Designing a minibinder against a bacterial 2-oxoacid:acceptor oxidoreductase

This site on a bacterial 2-oxoacid:acceptor oxidoreductase posed a mixed chemical problem. Methionines and aromatic rings lay among charged side chains and exposed backbone, so a binder had to cover greasy patches while leaving polar groups either paired or open to water.

Target sequence: MSENESNLPEYFTDFNGKRKGKDEPVTVALWKDACKGCGMCVEMCPTNVWKMTETLVKWNGTMVTVDDPNNCTKCRLCEMHCPDFAIKIV

Starting binder, 93 residues: QHYHYNEENYPIMVEKLRRFFKRAYKDMSPEELAEVRRIMEEAQRIVWERGEDPEVRDEVKGNMMMEVLESIVAIDPDAQAEYEEIEAIMLAQ

Here is the predicted structure of the unmutated complex.
């Protein structure tokens, strides 16, 4: 667990929580600069970890952010669908 | 090859990727999904290392995504036609 947290590049933003249904820490990590706002992680997440937000600096005027990291079950669907390789669940 | 995302192709690429992943993952066993996760993790490492430079980032992403898709087709050969469609869009740059 701690090894993966120490291996992420500094440009990831970490959102720390507790894995839903477990007494276990989880980190939902997002590389905001790489995200182009497609919304696939919002669509694929079964427990509403992610949300869309508006920004003026992206191609389609959107990006994602973490709504509630405590909803995460560590299923990793978000990272397996991200076209920008911008998501890691630790 | 020089695959990359650009502003023009990104929306259609996302739609094709959504369909590709939904079809391919739907019937995979837990073992096959674990293999896809390993493939994705390897591609992630390369994109994170090489893609820090924003001038090459979208090319690195495109190249690595095509490698991921090719590896998934090896697991699920029925995805070959979708893979070829995505490839053509990325090369139409």
């Amino acid at each position: 667990m701690s090894e993966n947290e120490s291996n992420l590049p500094e440009y990831f933003t970490d959102f720390n929580g507790k894995r839903k249904g477990k007494d276990e820490p989880v980190t939902v990590a997002l590389w905001k600069d790489a995200c182009k706002g497609c919304g696939m992680c919002v669509e694929m997440c079964p427990t509403n970890v992610w949300k869309m937000t508006e920004t003026l600096v992206k191609w389609n005027g959107t990006m994602v952010t973490v709504d509630d990291p405590n909803n995460c079950t560590k299923c990793r669907l978000c990272e397996m669908h991200c076209p920008d390789f911008a998501i890691k669940i630790v | 090859q020089h695959y990359h995302y650009n502003e023009e192709n990104y929306p259609i690429m996302v739609e094709k990727l959504r369909r590709f992943f939904k079809r391919a993952y739907k019937d995979m066993s837990p073992e096959e999904l674990a293999e896809v996760r390993r493939i994705m993790e390897e591609a992630q490492r390369i994109v994170w290392e090489r893609g820090e430079d924003p001038e090459v980032r979208d090319e690195v992403k495109g190249n690595m995504m095509m490698e991921v898709l090719e590896s998934i087709v090896a697991i699920d050969p029925d995805a070959q036609a979708e893979y070829e469609e995505i490839e053509a869009i990325m090369l139409a740059q």

All structures and binding effects described here were computed, and none was measured.

The binder's first helix lay along target C38, M40 and H81, while its second and third helices surrounded target F85. Each mutant was made from the current lead, initially the starting binder, and compared with it. Every swap names a binder residue.

1. V36Q with E49I left predicted binding about the same, and neither swap was kept. In helix 2, glutamine gave up most of valine's packing against target M80, but binder R37 came to rest there, perhaps compensating. Position 49 only grazed target Y11, whether charged or hydrophobic.

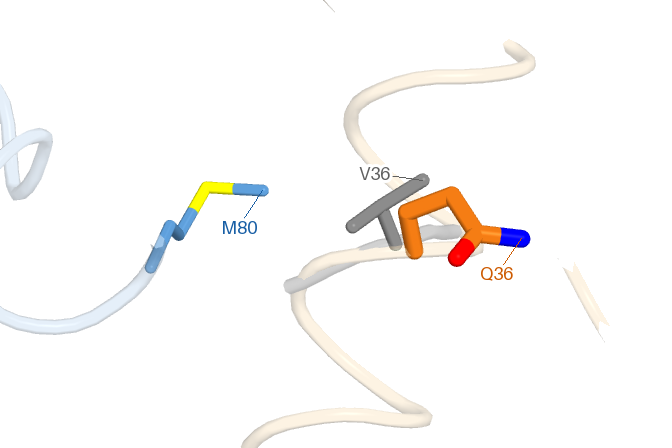
V36Q beside target M80, with the old side chain gray, the new one orange and target residues blue. Throughout, dashed lines are the polar contacts of just the one model drawn; some don't hold up in repeat predictions, and the text doesn't count them.

2. Y10S with E41S made no appreciable predicted difference, so the lead stood. Serine lost the tyrosine's packing against target K36, C38, W59 and D84, and its hydrogen bond to D84, although binder Y5 and E7 picked up nearby contacts. E41S removed both a salt bridge to target K88 and a likely repulsion from target E79, effects that may have cancelled.

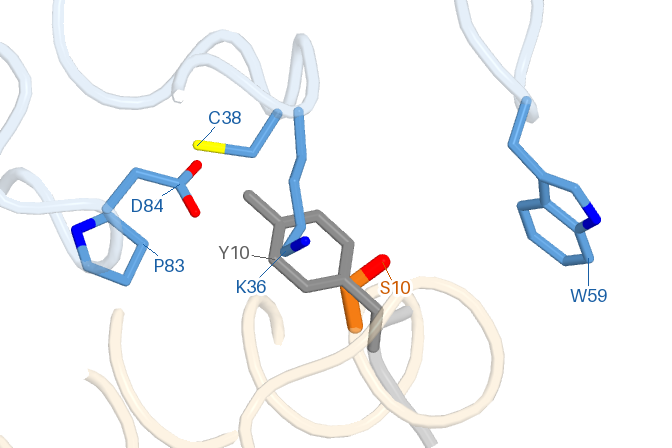
Y10S with target K36, C38, W59 and D84.

3. With F21N and K61N, the modelled interface held level, and the mutant was set aside. Binder N21 hardly reached target H81, where the ring had rested. In helix 3, asparagine surrendered lysine's salt bridge to target D84 but also removed a positive charge beside target K36, plausibly an even trade.

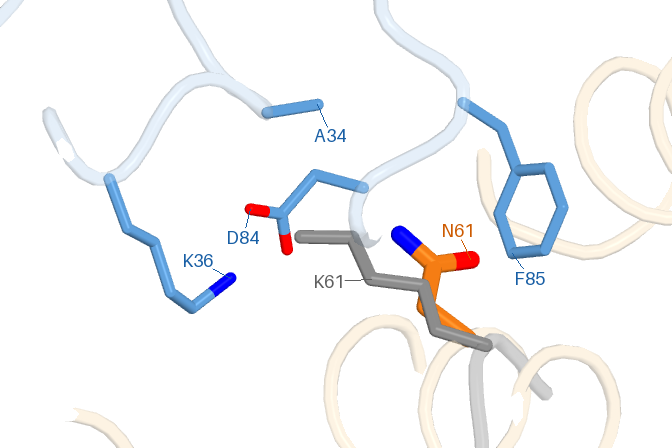
K61N with target A34, K36, D84 and F85.

4. Y25Q and E52Q were predicted to be neutral together and were not retained. The tyrosine had leaned on target M80 and H81 and hydrogen-bonded to the M80 backbone, whereas glutamine bonded to H81. Binder loop position 52 lay against target Y11 with or without its charge.

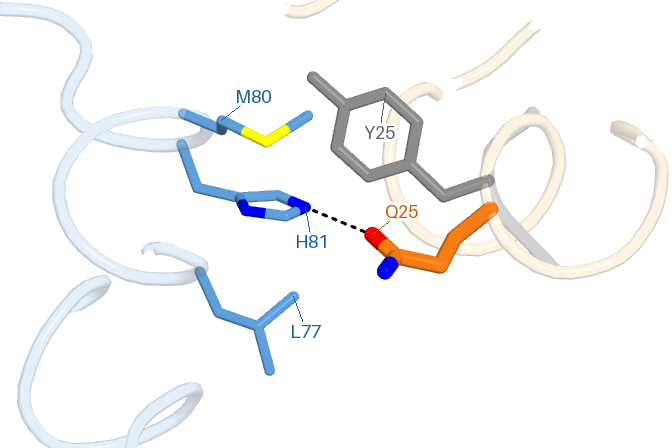
Y25Q near target L77, M80 and H81.

5. Pairing E7H with F21Y brought no predicted gain or loss, leaving the lead in place. Histidine rested on target W59 as glutamate had, and tyrosine preserved the ring contact with target H81. The added hydroxyl found no target partner.

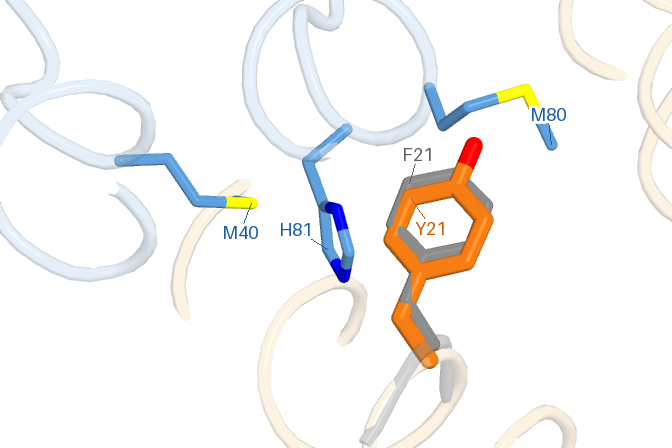
F21Y near target M40, M80 and H81.

6. R18P, L33R and V47A left predicted binding essentially unchanged and were dropped. Proline, usually awkward in a helix, lost the salt bridge to target E43, but binder L17 settled against target M40 and P83, possibly offsetting this. Alanine still reached target F85, while binder R33 made no lasting contact.

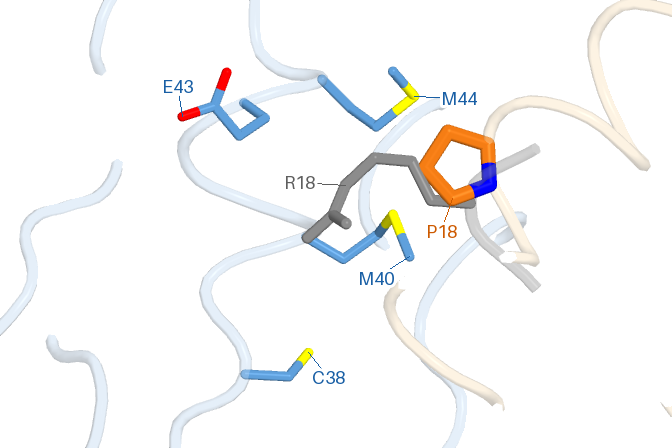
R18P with target C38, M40, E43 and M44.

7. For Y5T with V14I, the prediction was about equal to the current lead, which stayed. Threonine exchanged tyrosine's packing and backbone hydrogen bond at target P83 for a bond to target K36. Isoleucine extended valine's contact with target C38 to M40 and P83, without a net benefit for the pair.

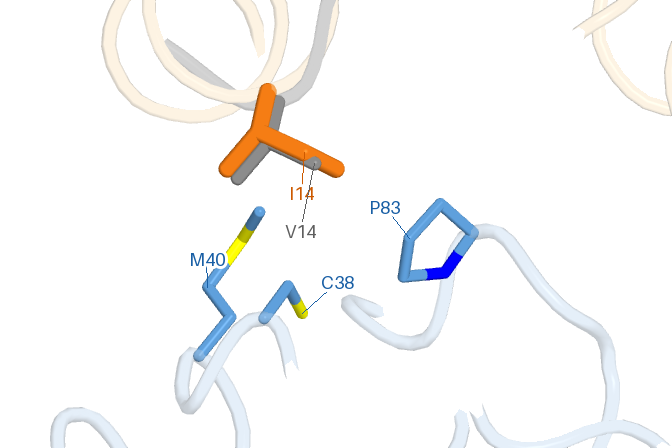
V14I beside target C38, M40 and P83.

8. N6H with Y25T neither improved nor impaired predicted binding, and was not adopted. Binder position 6 remained at the fringe of target W59. The short threonine lost hold of target M80 and H81, and the contacts did not explain why this cost so little.

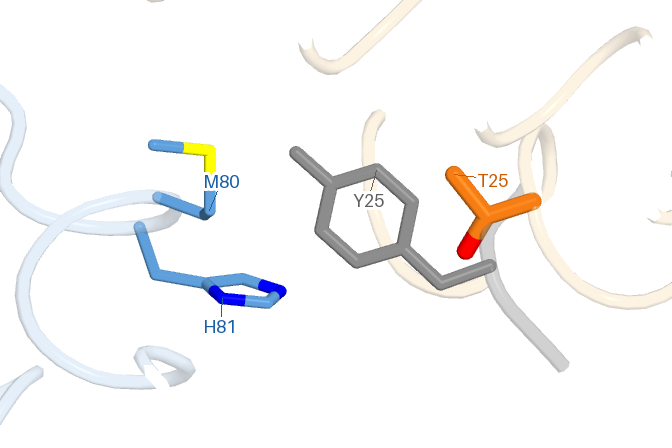
Y25T with target M80 and H81.

9. With E7P and Y25F, the modelled interface improved, and this mutant became the current lead. Proline kept the contact with target W59, and phenylalanine still covered target M80 and H81, though without the backbone hydrogen bond. Proline may have stiffened the loop, or a less polar ring may have suited the methionine, but neither swap was tested alone.

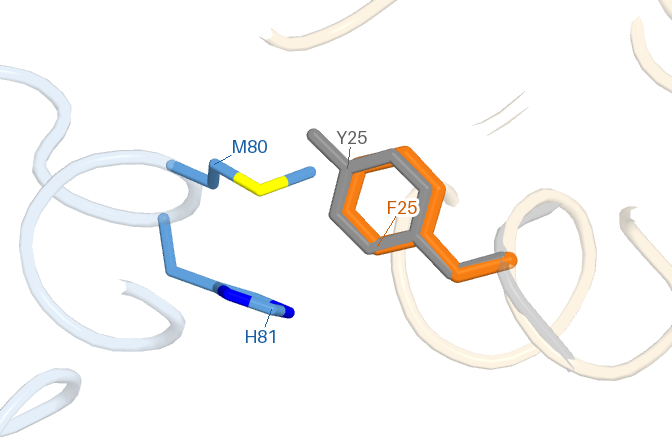
Y25F with target M80 and H81.

10. Q44N with E52A had little predicted effect and was not carried forward. Asparagine, one carbon shorter than glutamine, largely withdrew from target F85, and binder E41 lost its salt bridge to target K88. Alanine still met target Y11, suggesting that this contact did not need a long side chain.

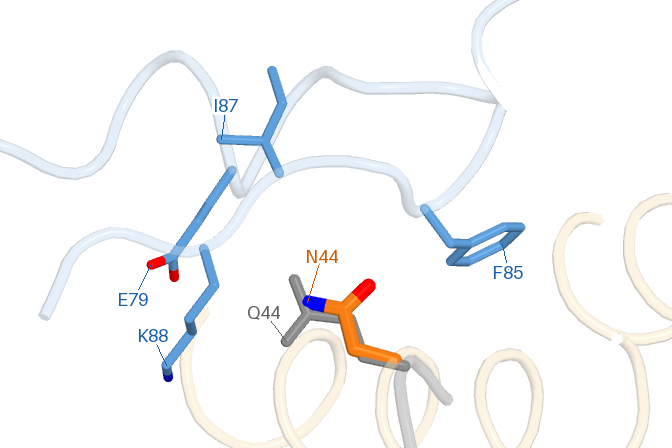
Q44N among target E79, F85, I87 and K88.

11. Predicted binding held steady under M40K, E49R and R50E, and the lead was unchanged. Binder M40 had nestled against target M80 and F85. Lysine kept the F85 contact and hydrogen-bonded to the backbone of target E79, M80 and C82, whose carbonyls probably accommodated its charge. The two charge reversals made little or no target contact.

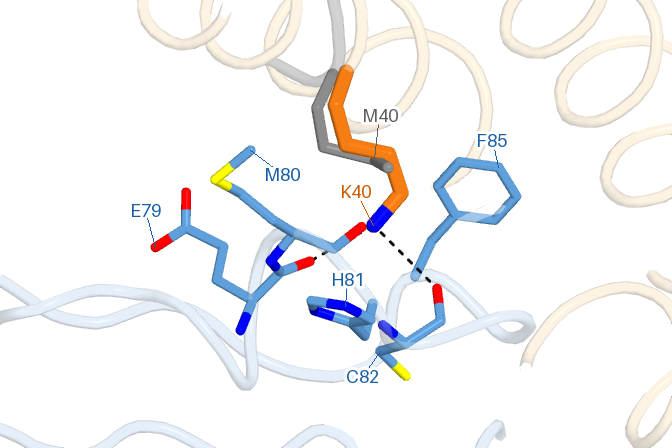
Binder M40K with target E79, M80, C82 and F85.

12. N6S, E41S and K61Q together were predicted to improve binding, and all entered the current lead. Glutamine gave up the salt bridge to target D84 but kept the hydrogen bond to the target A34 backbone, added one to the D84 backbone and bonded to target K36, previously a like-charged neighbor. That fit was a plausible cause, though not an isolated one. Binder S41 shed the charge interactions with target E79 and K88, while binder S6 only brushed target W59.

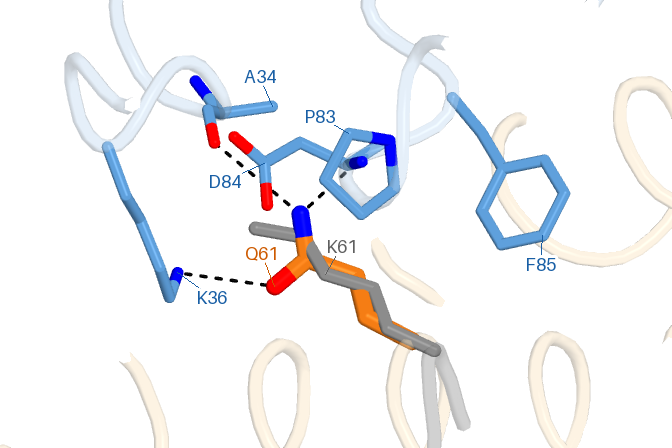
K61Q among target A34, K36, D84 and F85.

13. L17E with F21L produced a predicted loss and was discarded. Binder L17 had rested on target M40 and P83, a nonpolar patch probably ill suited to glutamate. Leucine at 21 kept target H81 but also let go of target M40. A new salt bridge from binder K22 to target E43 apparently could not compensate.

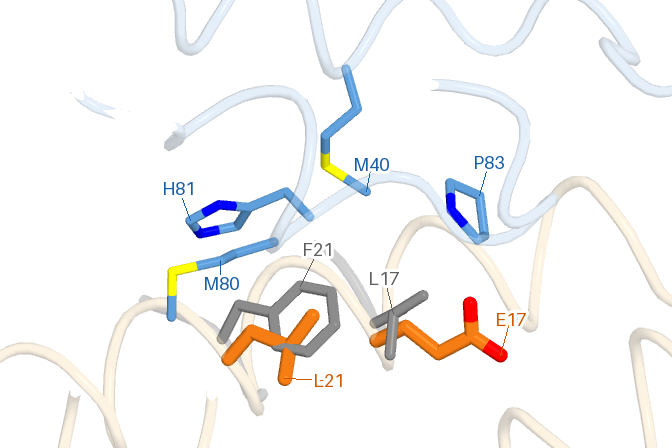
F21L and L17E with target M40, H81 and P83.

14. The modelled interface deteriorated with V14Y, G51A and E52M, so the lead stood. These positions kept the same target partners, C38, W31 and Y11 respectively, and contacts alone offered no explanation. Tyrosine may have been too bulky, or the loop may have preferred glycine's flexibility.

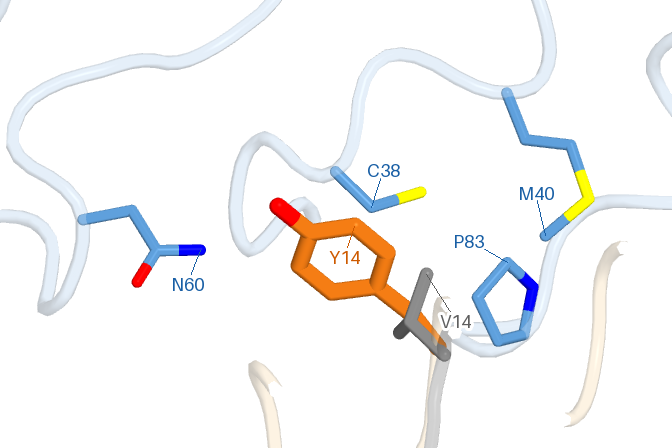
V14Y near target C38, M40, N60 and P83.

15. F21V with G51E was predicted to impair binding and was not kept. Valine reached target H81 but not target M40, and glutamate lost glycine's glancing contact with target W31. Because F21N had been tolerated in an earlier background, ring loss was an uncertain explanation, and replacing the loop glycine could also have mattered.

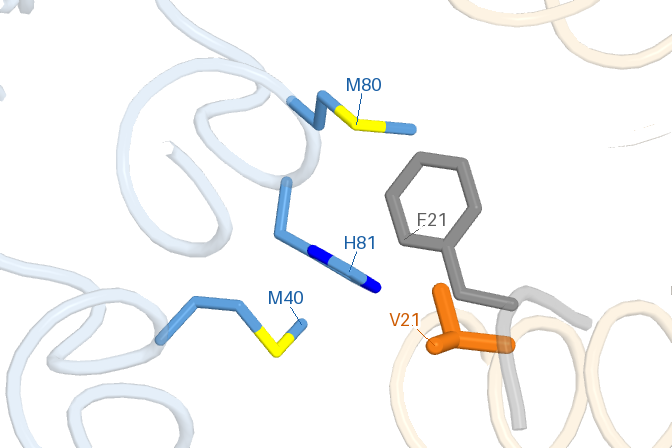
F21V near target M40, M80 and H81.

16. Y10V with R57Y gave a large predicted loss and was rejected. Valine still touched target K36 and C38, but lost W59 and both the packing and hydrogen bond at D84. Binder Y57 stayed against target W31 and A34, with its backbone hydrogen-bond partner shifted from target D33 to D84. The earlier tolerance of Y10S cast suspicion on R57Y or the combination, although the lead had since changed.

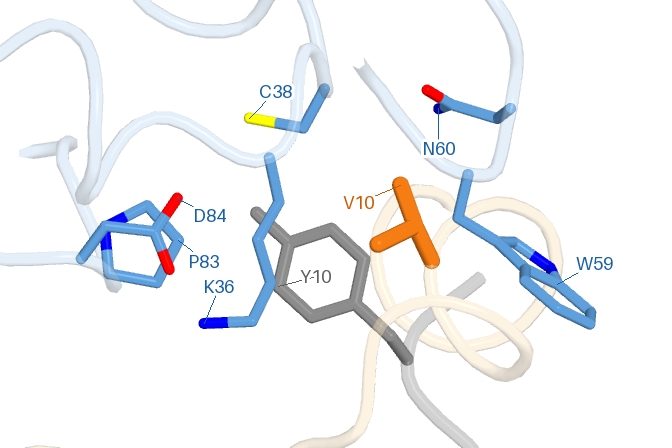
Y10V with target K36, C38, W59 and D84.

17. F25L and V36G left the modelled interface about as good as before and were not adopted. Both positions lost contact with target M80, though leucine kept target H81. Together with the earlier swaps here, this suggested that tight coverage of target M80 from these positions was optional.

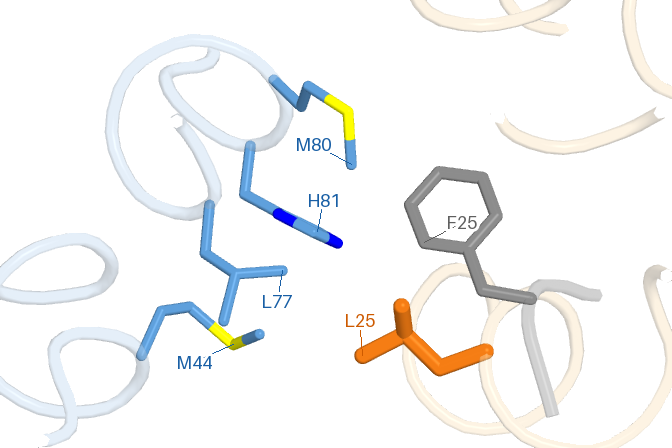
F25L among target M44, L77, M80 and H81.

18. V36L with M40F did not shift predicted binding appreciably, and the lead remained. Leucine touched target M80 less than valine had. Phenylalanine took over the binder methionine's contacts with target M80 and F85, so the extra bulk reached no new partner.

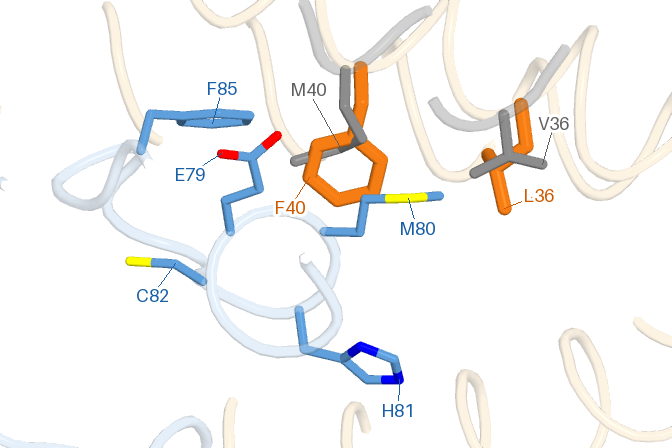
Binder M40F and V36L with target M80, H81 and F85.

19. V14L, R18I and E52V impaired predicted binding and were left out. Isoleucine traded arginine's salt bridge to target E43 for contact with target M40, while binder K22 took up E43. Leucine and valine preserved the contacts with target C38 and Y11. Since the R18P mutant had lost the same bridge without penalty, the cause remained unclear.

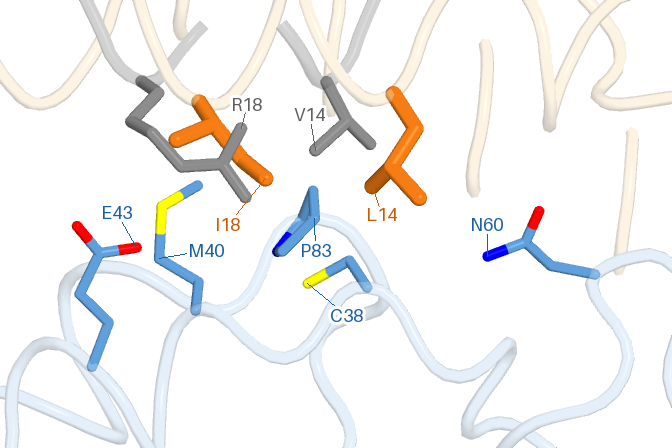
R18I and V14L with target C38, M40 and E43.

The best design overall was mutant 12, which carried N6S, E7P, Y25F, E41S and K61Q. It was predicted to bind better than the start, and its interface was modelled with confidence.

Final binder: QHYHYSPENYPIMVEKLRRFFKRAFKDMSPEELAEVRRIMSEAQRIVWERGEDPEVRDEVQGNMMMEVLESIVAIDPDAQAEYEEIEAIMLAQ

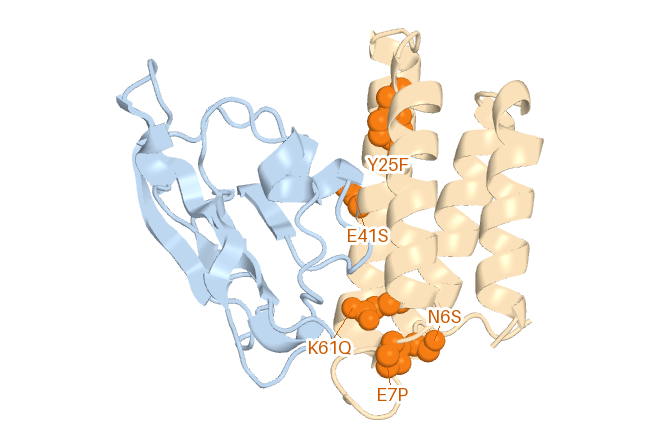
The final complex, with the target pale blue, the binder pale orange and side chains that differ from the start as orange spheres.

The predictions favored a binder with nonpolar cover for the target's greasy patches and hydrogen bonds for its exposed backbone. Binder M40, A43, V47, M64, M65 and V68 enclosed target F85, and binder W48 lay among target L8, P9, F12 and W31, although most of these binder positions were never varied. Along helix 1, the favored pattern was valine or isoleucine at 14 against target C38, with leucine at 17 and an aromatic ring at 21 covering target M40. Proline at 7 and phenylalanine at 25 were favored as a pair.

Where target K36 and D84 placed opposite charges together, the predictions favored a neutral, hydrogen-bonding glutamine at binder 61, accompanied by serines at 6 and 41. Binder positions 25, 36 and 40 accepted varied chemistry. The changes to avoid, each seen only in combination, were a charge at 17, leucine or valine at 21, leucine or tyrosine at 14, replacement of G51 and, above all, Y10V together with R57Y.